# Binder Variants Against a DUF1456 Family Protein from Shewanella

Target, a DUF1456 family protein: MINNDKFRQIRYIFNYNNTHALKIFKKMGAAMTEAELLAFMKKEEDAGFVLLSDELLCRFLDGIIIEKRGLKEGAELPKPLTELNNNMILRKIKIALQLKDDDILAALKMADFRLSKSELGALFQKPEHKNYRNCGDQILRYTIKGLGLIHREK

Starting binder, a 65-residue minibinder: DAEELYKIYEEIAELYMEIQEIIDELEKYDSEEAVRKRKYFEKIQDKLDEIIIEMDYELWKATML

Predicted structure:
Amino acid sequence: MINNDKFRQIRYIFNYNNTHALKIFKKMGAAMTEAELLAFMKKEEDAGFVLLSDELLCRFLDGIIIEKRGLKEGAELPKPLTELNNNMILRKIKIALQLKDDDILAALKMADFRLSKSELGALFQKPEHKNYRNCGDQILRYTIKGLGLIHREK
Amino acid sequence: DAEELYKIYEEIAELYMEIQEIIDELEKYDSEEAVRKRKYFEKIQDKLDEIIIEMDYELWKATML
Repeated sequence: MINNDKFRQIRYIFNYNNTHALKIFKKMGAAMTEAELLAFMKKEEDAGFVLLSDELLCRFLDGIIIEKRGLKEGAELPKPLTELNNNMILRKIKIALQLKDDDILAALKMADFRLSKSELGALFQKPEHKNYRNCGDQILRYTIKGLGLIHREK
Repeated sequence: DAEELYKIYEEIAELYMEIQEIIDELEKYDSEEAVRKRKYFEKIQDKLDEIIIEMDYELWKATML
């Protein structure tokens, strides 16, 4: 699963139209045209497709955190990550929506995917930690799908 | 200091998981006492979750997350 797929799925959680997505990018210093945004929304095989970088996806997620949690006027923006894995993506979504572990488990259960709290906790450990586990694309996809169902139905 | 905050966060996260181990062990039993104790630890863990939510945000601001 490439970042463009993850970007489309994350937009689904929040029901962001193009105008709103552009504002989110602008909050993190990544102003772009609608044409540039639409290039990220193309399928990989389509003419005009542009791969979405880890840094830009990170800027989008951090912009969501600013919108949802705030940032004081004049405060320095957090420095965007230049390498972004699924564990980091999941954590940024968790921060943005103020999720408890049970909220994430409930989202996974809506997609018929069971995960224990211990297994979920392993996804949030430092990479150096004994119990650290990589977050696979399937766990991320099911979490986003479940959050979309919960968040949009309310 | 962001590094000190991260160290405290790691200690809270470790405590959270230790409580989860206790909850998992208590879930093996159906006795009234085991159910009561499990629910007590679940309440404590929920409070830790609320603290972690705020610490996650503070650490994110400090570029630690």

## The site

Every structure and binding outcome described here comes from a structure prediction model; none is a laboratory measurement.

The binder lays two helices and a short C-terminal tail against the target. The target's surface is rich in basic side chains, among them Arg69, Arg91, Lys94, Lys100, Lys117 and Lys126, with greasy patches around Ile65, Ile66, Leu71 and Ile95. In the starting model, binder helix 1 meets Asp101, Ser118 and Lys126 through Tyr16, Met17 and Glu10. Helix 2 places acidic residues near Lys94, Lys100 and Arg69, while Tyr57 and Trp60 cover Ile65. In the tail, Thr63 meets Lys79 and Leu65 meets Arg91 and Ile95.

Each variant below is built on the incumbent, the best design so far, and compared with it.

## Tyr57Arg

The Tyr57Arg variant of the binder is predicted to lose a great deal of affinity, and the starting design remains the incumbent. Tyr57, on helix 2, packs against target Ile65 and Arg69, and its side chain hydrogen-bonds to the backbone of Arg69 and Gly70. With arginine, the model finds no settled placement, so no new contacts can be read. A likely reason is that a positive charge is poorly suited to a spot beside Arg69.

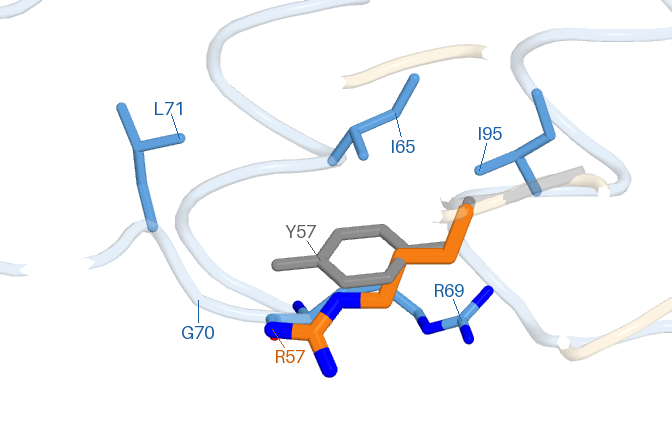
Binder replacement Tyr57Arg, with the old side chain in gray, the new one in orange and target residues Ile65, Arg69, Gly70, Leu71 and Ile95 in blue. Each close-up shows one of several predicted models, with close polar atoms joined by dashes; the discussion ignores those that don't recur across predictions.

## Leu65Glu

Following Leu65Glu, this binder is predicted to bind the target much more weakly, so the incumbent stands. Leu65, the last residue of the tail, packs on target Arg91 and Ile95. The glutamate variant has no reliable modelled pose. Although a negative charge could in principle suit Arg91, it probably cannot replace leucine's greasy contact with Ile95.

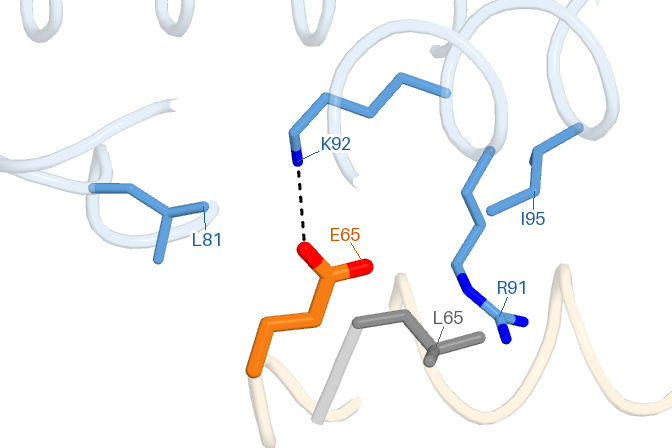
Binder replacement Leu65Glu beside target residues Leu81, Arg91, Lys92 and Ile95.

## Tyr9Met, Met17Arg and Leu65Ala

Together, Tyr9Met, Met17Arg and Leu65Ala are computed to be strongly unfavorable for binding, and the incumbent is kept. In it, Tyr9 hydrogen-bonds to target Arg91, Met17 packs on Ser118, and Leu65 covers Arg91 and Ile95. Once more the model settles on no dependable pose. Methionine cannot make tyrosine's side-chain hydrogen bond, and alanine offers less surface than leucine; either may contribute, but the group cannot be separated.

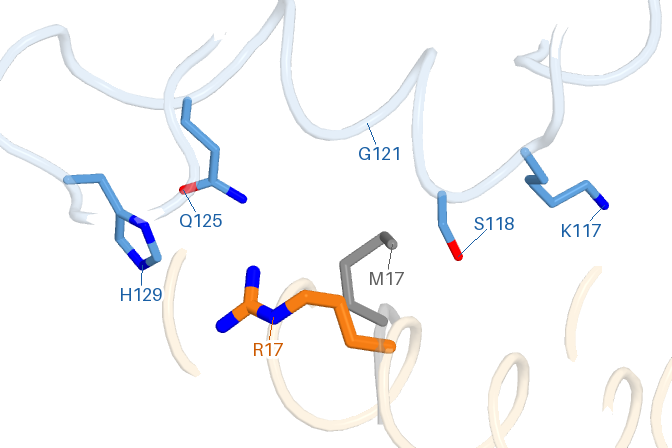
Binder replacement Met17Arg near target residues Lys117, Ser118, Gly121, Gln125 and His129.

## Asp24Leu

When Asp24Leu is introduced into the running best, predicted binding to the target holds steady, and the incumbent is unchanged. Asp24 sits toward the end of helix 1 and only grazes target Ser118. Leucine makes no lasting contact there. With so little interaction to lose, a flat result is unsurprising.

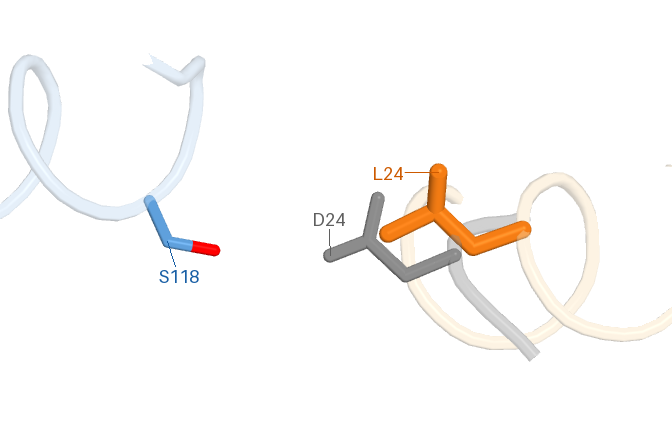
Binder replacement Asp24Leu near target residue Ser118.

## Gln20Met, Asp24Asn and Ile53Val

The Gln20Met, Asp24Asn and Ile53Val variant of the binder is predicted to keep its affinity, and the incumbent stays. Gln20 packs on target Lys117; Met20 covers both Lys117 and Ser118. Asn24 forms a hydrogen bond with Ser118. On helix 2, Val53 still packs on Gln98 and Lys100 but gives up Ile53's contact with Leu99 and its backbone hydrogen bond to Arg69. Elsewhere, Met17 shifts from Ser118 to Gly121, Asp49 hydrogen-bonds to the backbone of Asp101, and Tyr57 reaches Ile95. These gains and losses may offset one another.

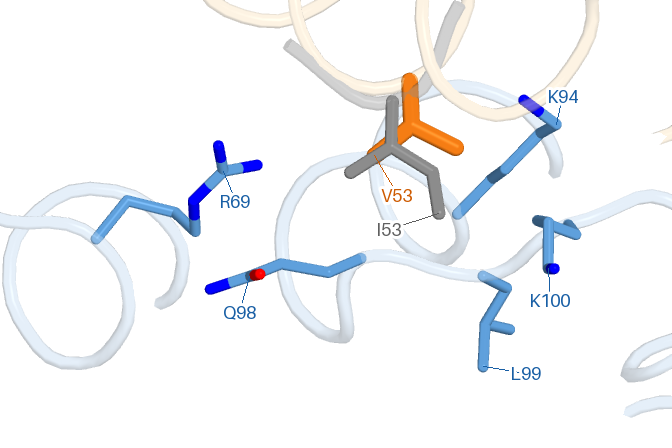
Binder replacement Ile53Val beside target residues Arg69, Lys94, Gln98, Leu99 and Lys100.

## Tyr57Glu

Following Tyr57Glu, this binder is predicted to bind the target much more weakly, leaving the incumbent in place. Glu57 forms a salt bridge with target Arg69 and packs against it, but Tyr57's contact with Ile65 and its hydrogen bonds to the target backbone are gone. The binder's Glu54 also loses its salt bridge to Arg69, Ile53 its backbone hydrogen bond there, and Lys61 its packing on Leu71. The new charge pair apparently does not repay the lost aromatic surface.

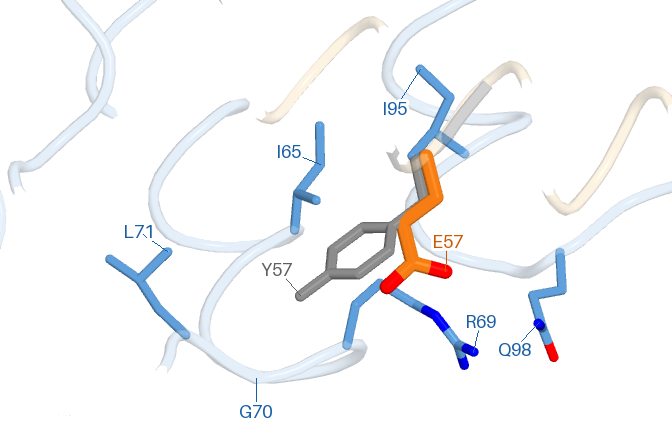
Binder replacement Tyr57Glu among target residues Ile65, Arg69, Gly70, Leu71, Ile95 and Gln98.

## Thr63His

Thr63His is predicted to be neutral for binding, and the incumbent remains. Thr63, in the tail, packs on target Lys79 and hydrogen-bonds to its backbone. His63 instead lightly brushes Glu76, Leu77, Pro78 and Lys79. Ile53's backbone hydrogen bond to Arg69 and Tyr57's packing on Ile65 also disappear. The contacts alone would suggest some loss, so they do not explain the steady result.

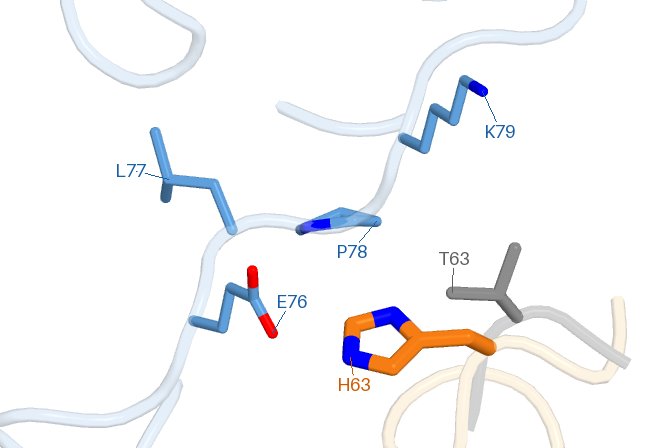
Binder replacement Thr63His near target residues Glu76, Leu77, Pro78 and Lys79.

## Tyr16Lys, Met17Leu and Asp49Ile

When Tyr16Lys, Met17Leu and Asp49Ile are introduced into the running best, predicted binding to the target declines sharply, and the incumbent is retained. Tyr16 packs on and hydrogen-bonds to target Asp101; Lys16 forms a salt bridge with it. Leu17 packs on Gln125 instead of Ser118, and Ile49 still packs on Lys100, as Asp49 does. Thr63 gains packing on Pro78 but loses its hydrogen bond to the Lys79 backbone, while Gln45 releases Lys117 and Asp46 loses its salt bridge to Lys100. One possible factor is that the group makes the binder more positive opposite a lysine-rich surface.

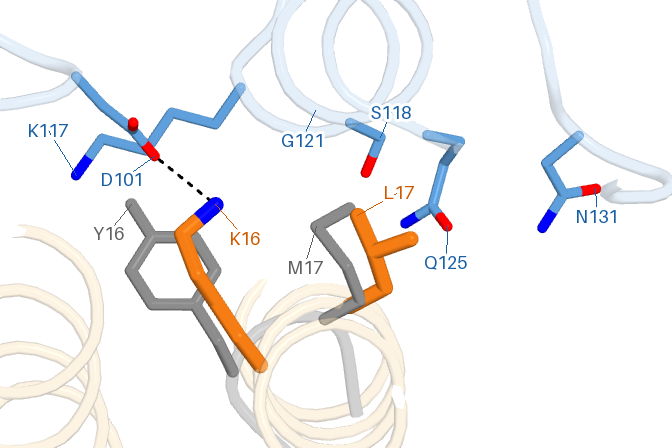
Binder replacements Met17Leu and Tyr16Lys near target residues Asp101, Lys117, Ser118, Gly121, Gln125 and Asn131.

## Glu10Asp, Asp56Thr and Leu65Tyr

The Glu10Asp, Asp56Thr and Leu65Tyr variant of the binder is predicted to lose much of its affinity, so the incumbent holds. Beforehand, Glu10 forms a salt bridge with target Lys126, Asp56 forms one with Lys94 and packs on Ile95, and Leu65 packs on Arg91 and Ile95. No trustworthy pose emerges for the variant. Threonine has no charge with which to pair with Lys94, a plausible cost, though no single replacement can be blamed.

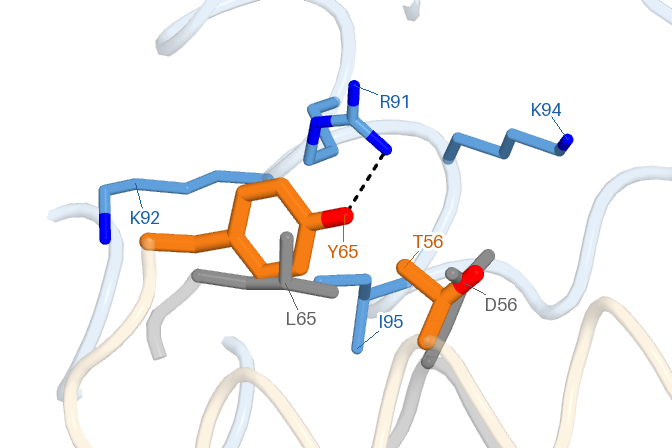
Binder replacements Leu65Tyr and Asp56Thr near target residues Arg91, Lys92, Lys94 and Ile95.

## Met17Tyr, Glu50Leu and Ile53Gln

Following Met17Tyr, Glu50Leu and Ile53Gln, this binder is predicted to bind the target more weakly, and the incumbent carries on. Tyr17 packs on target Gly121 rather than Ser118. Leu50 only skims Lys100, where Glu50 forms a salt bridge, and Asp46 loses its own salt bridge to Lys100. Gln53 packs on Gln98 and hydrogen-bonds to its backbone, but gives up Ile53's contacts with Arg69, Leu99 and Lys100. Tyr57 gains packing on Ile95. Lost charge pairing at Lys100 may be part of the cost.

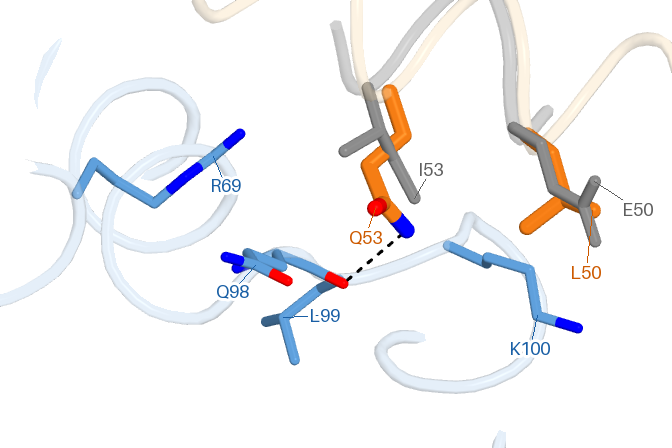
Binder replacements Ile53Gln and Glu50Leu near target residues Arg69, Gln98, Leu99 and Lys100.

## Tyr6Phe, Glu10Lys and Gln45Leu

Tyr6Phe, Glu10Lys and Gln45Leu are together predicted to be highly unfavorable for binding, and the incumbent is untouched. Phe6 packs on target Lys126 just as Tyr6 does. Lys10 loses Glu10's salt bridge with Lys126, and Leu45 loses Gln45's hydrogen bond to Lys117. Asp46 also releases Lys100, and Thr63 the Lys79 backbone, while Tyr57 and Trp60 gain packing on Ile95. Placing lysine near Lys126 probably hurts, since like charges repel, but its share is not isolated.

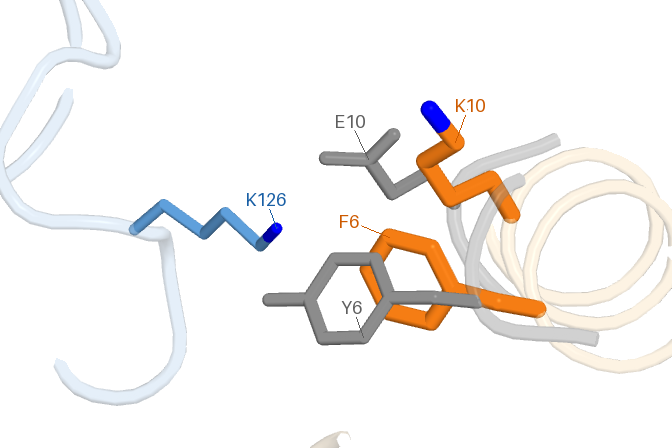
Binder replacements Tyr6Phe and Glu10Lys near target residue Lys126.

## Leu65Phe

When Leu65Phe is introduced into the running best, predicted binding to the target improves, and this variant becomes the incumbent. Phe65 keeps Leu65's packing on target Arg91 and Ile95, and its backbone adds a hydrogen bond to Lys92. The larger aromatic ring likely suits this patch by offering more surface while staying nonpolar.

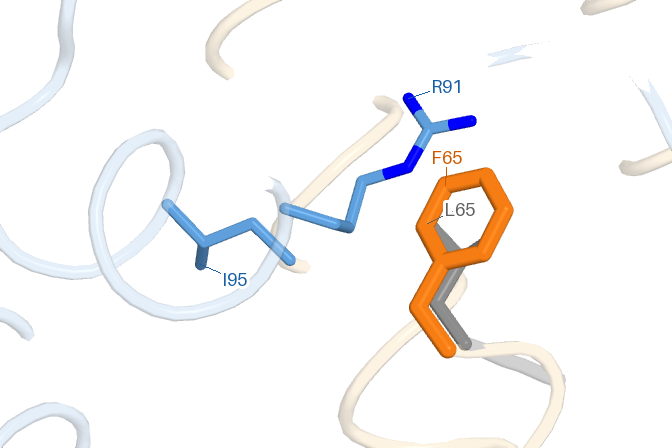
Binder replacement Leu65Phe beside target residues Arg91 and Ile95.

## Glu10Leu, Gln20Asp and Asp56His

The Glu10Leu, Gln20Asp and Asp56His variant of the binder is predicted to lose affinity, so the Phe65 design stays the incumbent. Leu10 has no lasting target contact, ending Glu10's salt bridge with Lys126. Asp20 still packs on Lys117. His56 packs on Arg91, Lys94 and Ile95 but lacks Asp56's salt bridges to the two basic residues. Tyr57 gains packing on Ile95 and a hydrogen bond to the Arg69 backbone; Tyr9 loses Arg91, and Thr63 its packing on Lys79. Fewer acidic partners for the target's basic residues may explain the drop.

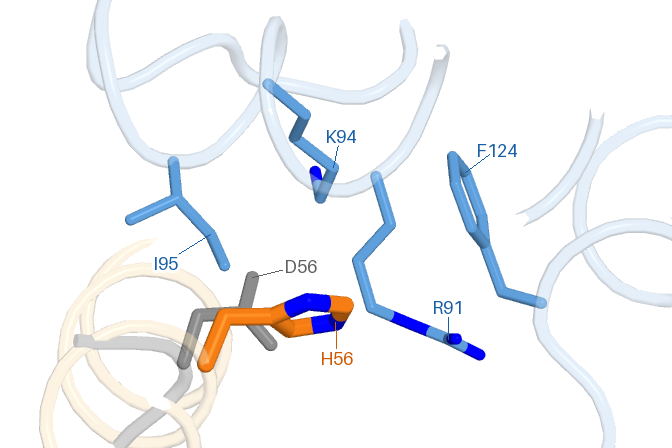
Binder replacement Asp56His near target residues Arg91, Lys94, Ile95 and Phe124.

## Lys61Trp

Following Lys61Trp, this binder is predicted to bind the target more weakly, and the incumbent is kept. Lys61, late in helix 2, packs on target Leu71. Trp61 spreads over Leu71, Lys72 and Ala75, and the binder's Glu58 gains a salt bridge with Lys72, while Thr63 loses its packing on Lys79. The contacts mostly grow, so they do not account for the decline.

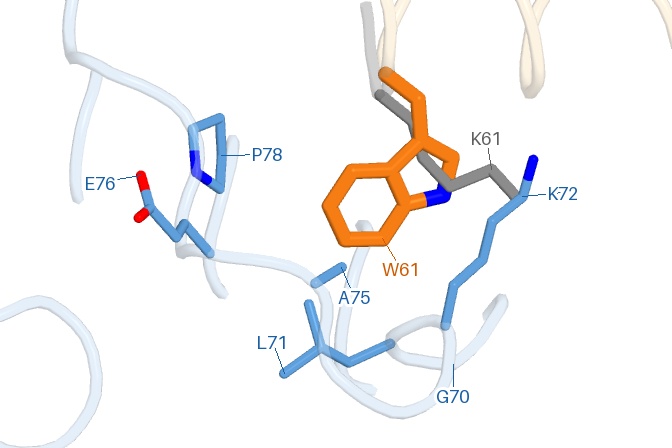
Binder replacement Lys61Trp among target residues Gly70, Leu71, Lys72, Ala75, Glu76 and Pro78.

## Tyr9His, Asp49Glu and Tyr57Phe

Tyr9His, Asp49Glu and Tyr57Phe are together predicted to be favorable for binding, and the variant carrying all three becomes the incumbent. His9 only lightly touches target Arg91, losing Tyr9's hydrogen bond. Glu49 keeps the packing on Lys100 and hydrogen-bonds to the backbone of Asp101, despite lying near that residue's like charge. Phe57 loses the hydrogen bond to the Gly70 backbone but packs on Ile95 as well as Ile65 and Arg69. Glu14 gains a hydrogen bond to His129, whereas Gln45, Asp46 and Ile53 lose contacts with Lys117 or Lys100. Added nonpolar packing by Phe57 may help, but the gain belongs to the group.

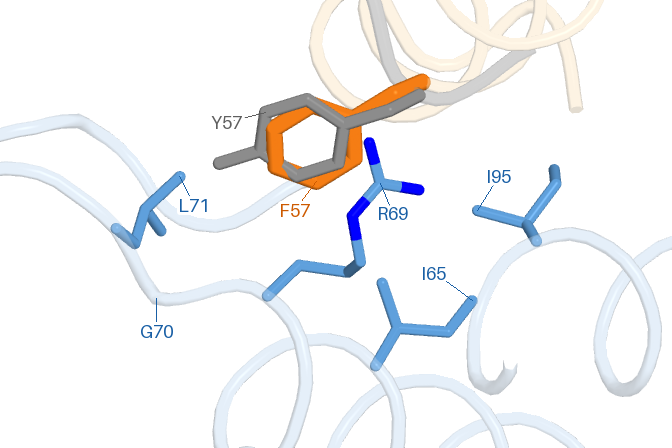
Binder replacement Tyr57Phe among target residues Ile65, Arg69, Gly70, Leu71 and Ile95.

## Ile51Ala

When Ile51Ala is introduced into the running best, predicted binding to the target holds steady, and the incumbent stays. Residue 51, on helix 2, has no lasting target contact either as isoleucine or as alanine. Shortening a side chain that does not meet the target plausibly changes little.

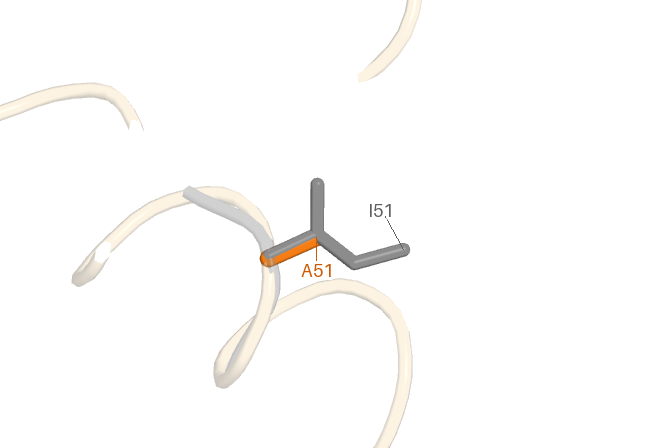
Binder replacement Ile51Ala, with no target residue close enough to be drawn.

## The final design

The best design overall carries Tyr9His, Asp49Glu, Tyr57Phe and Leu65Phe, and is predicted to bind better than the starting binder.

Final binder: DAEELYKIHEEIAELYMEIQEIIDELEKYDSEEAVRKRKYFEKIQDKLEEIIIEMDFELWKATMF

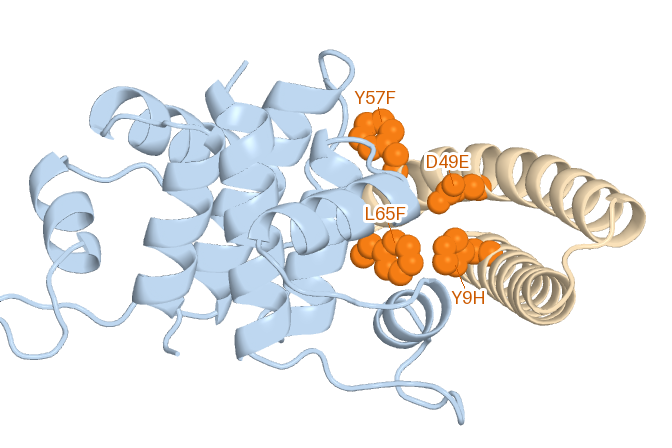
The whole final complex, with the target in pale blue, the binder in pale orange and the side chains that differ from the start as orange spheres.

## What this target wants from a binder

The predictions favor an aromatic side chain at binder position 57, against target Ile65, Arg69 and Ile95. Arginine and glutamate each fail badly there on their own; phenylalanine appears in a successful group, so its own benefit is unproven. Position 65 favors a large nonpolar side chain against Arg91 and Ile95: phenylalanine alone improves on leucine, while glutamate alone is strongly unfavorable. Alanine and tyrosine there appear only in losing groups.

Acidic residues at positions 10 and 56 look worth keeping opposite Lys126 and Lys94, with less certainty, because every replacement tested there came with others. The same doubt applies to keeping Met17 and to preferring glutamate at 49. Lysine at 61 is better supported, since tryptophan alone weakens predicted binding despite broader contact.

Positions 24, 51 and 63 tolerate the single replacements tried, so they offer room for change but little evident gain. Above all, the predictions advise against charge at 57, glutamate at 65 and tryptophan at 61, and against assuming that a new salt bridge or a wider contact will by itself strengthen binding.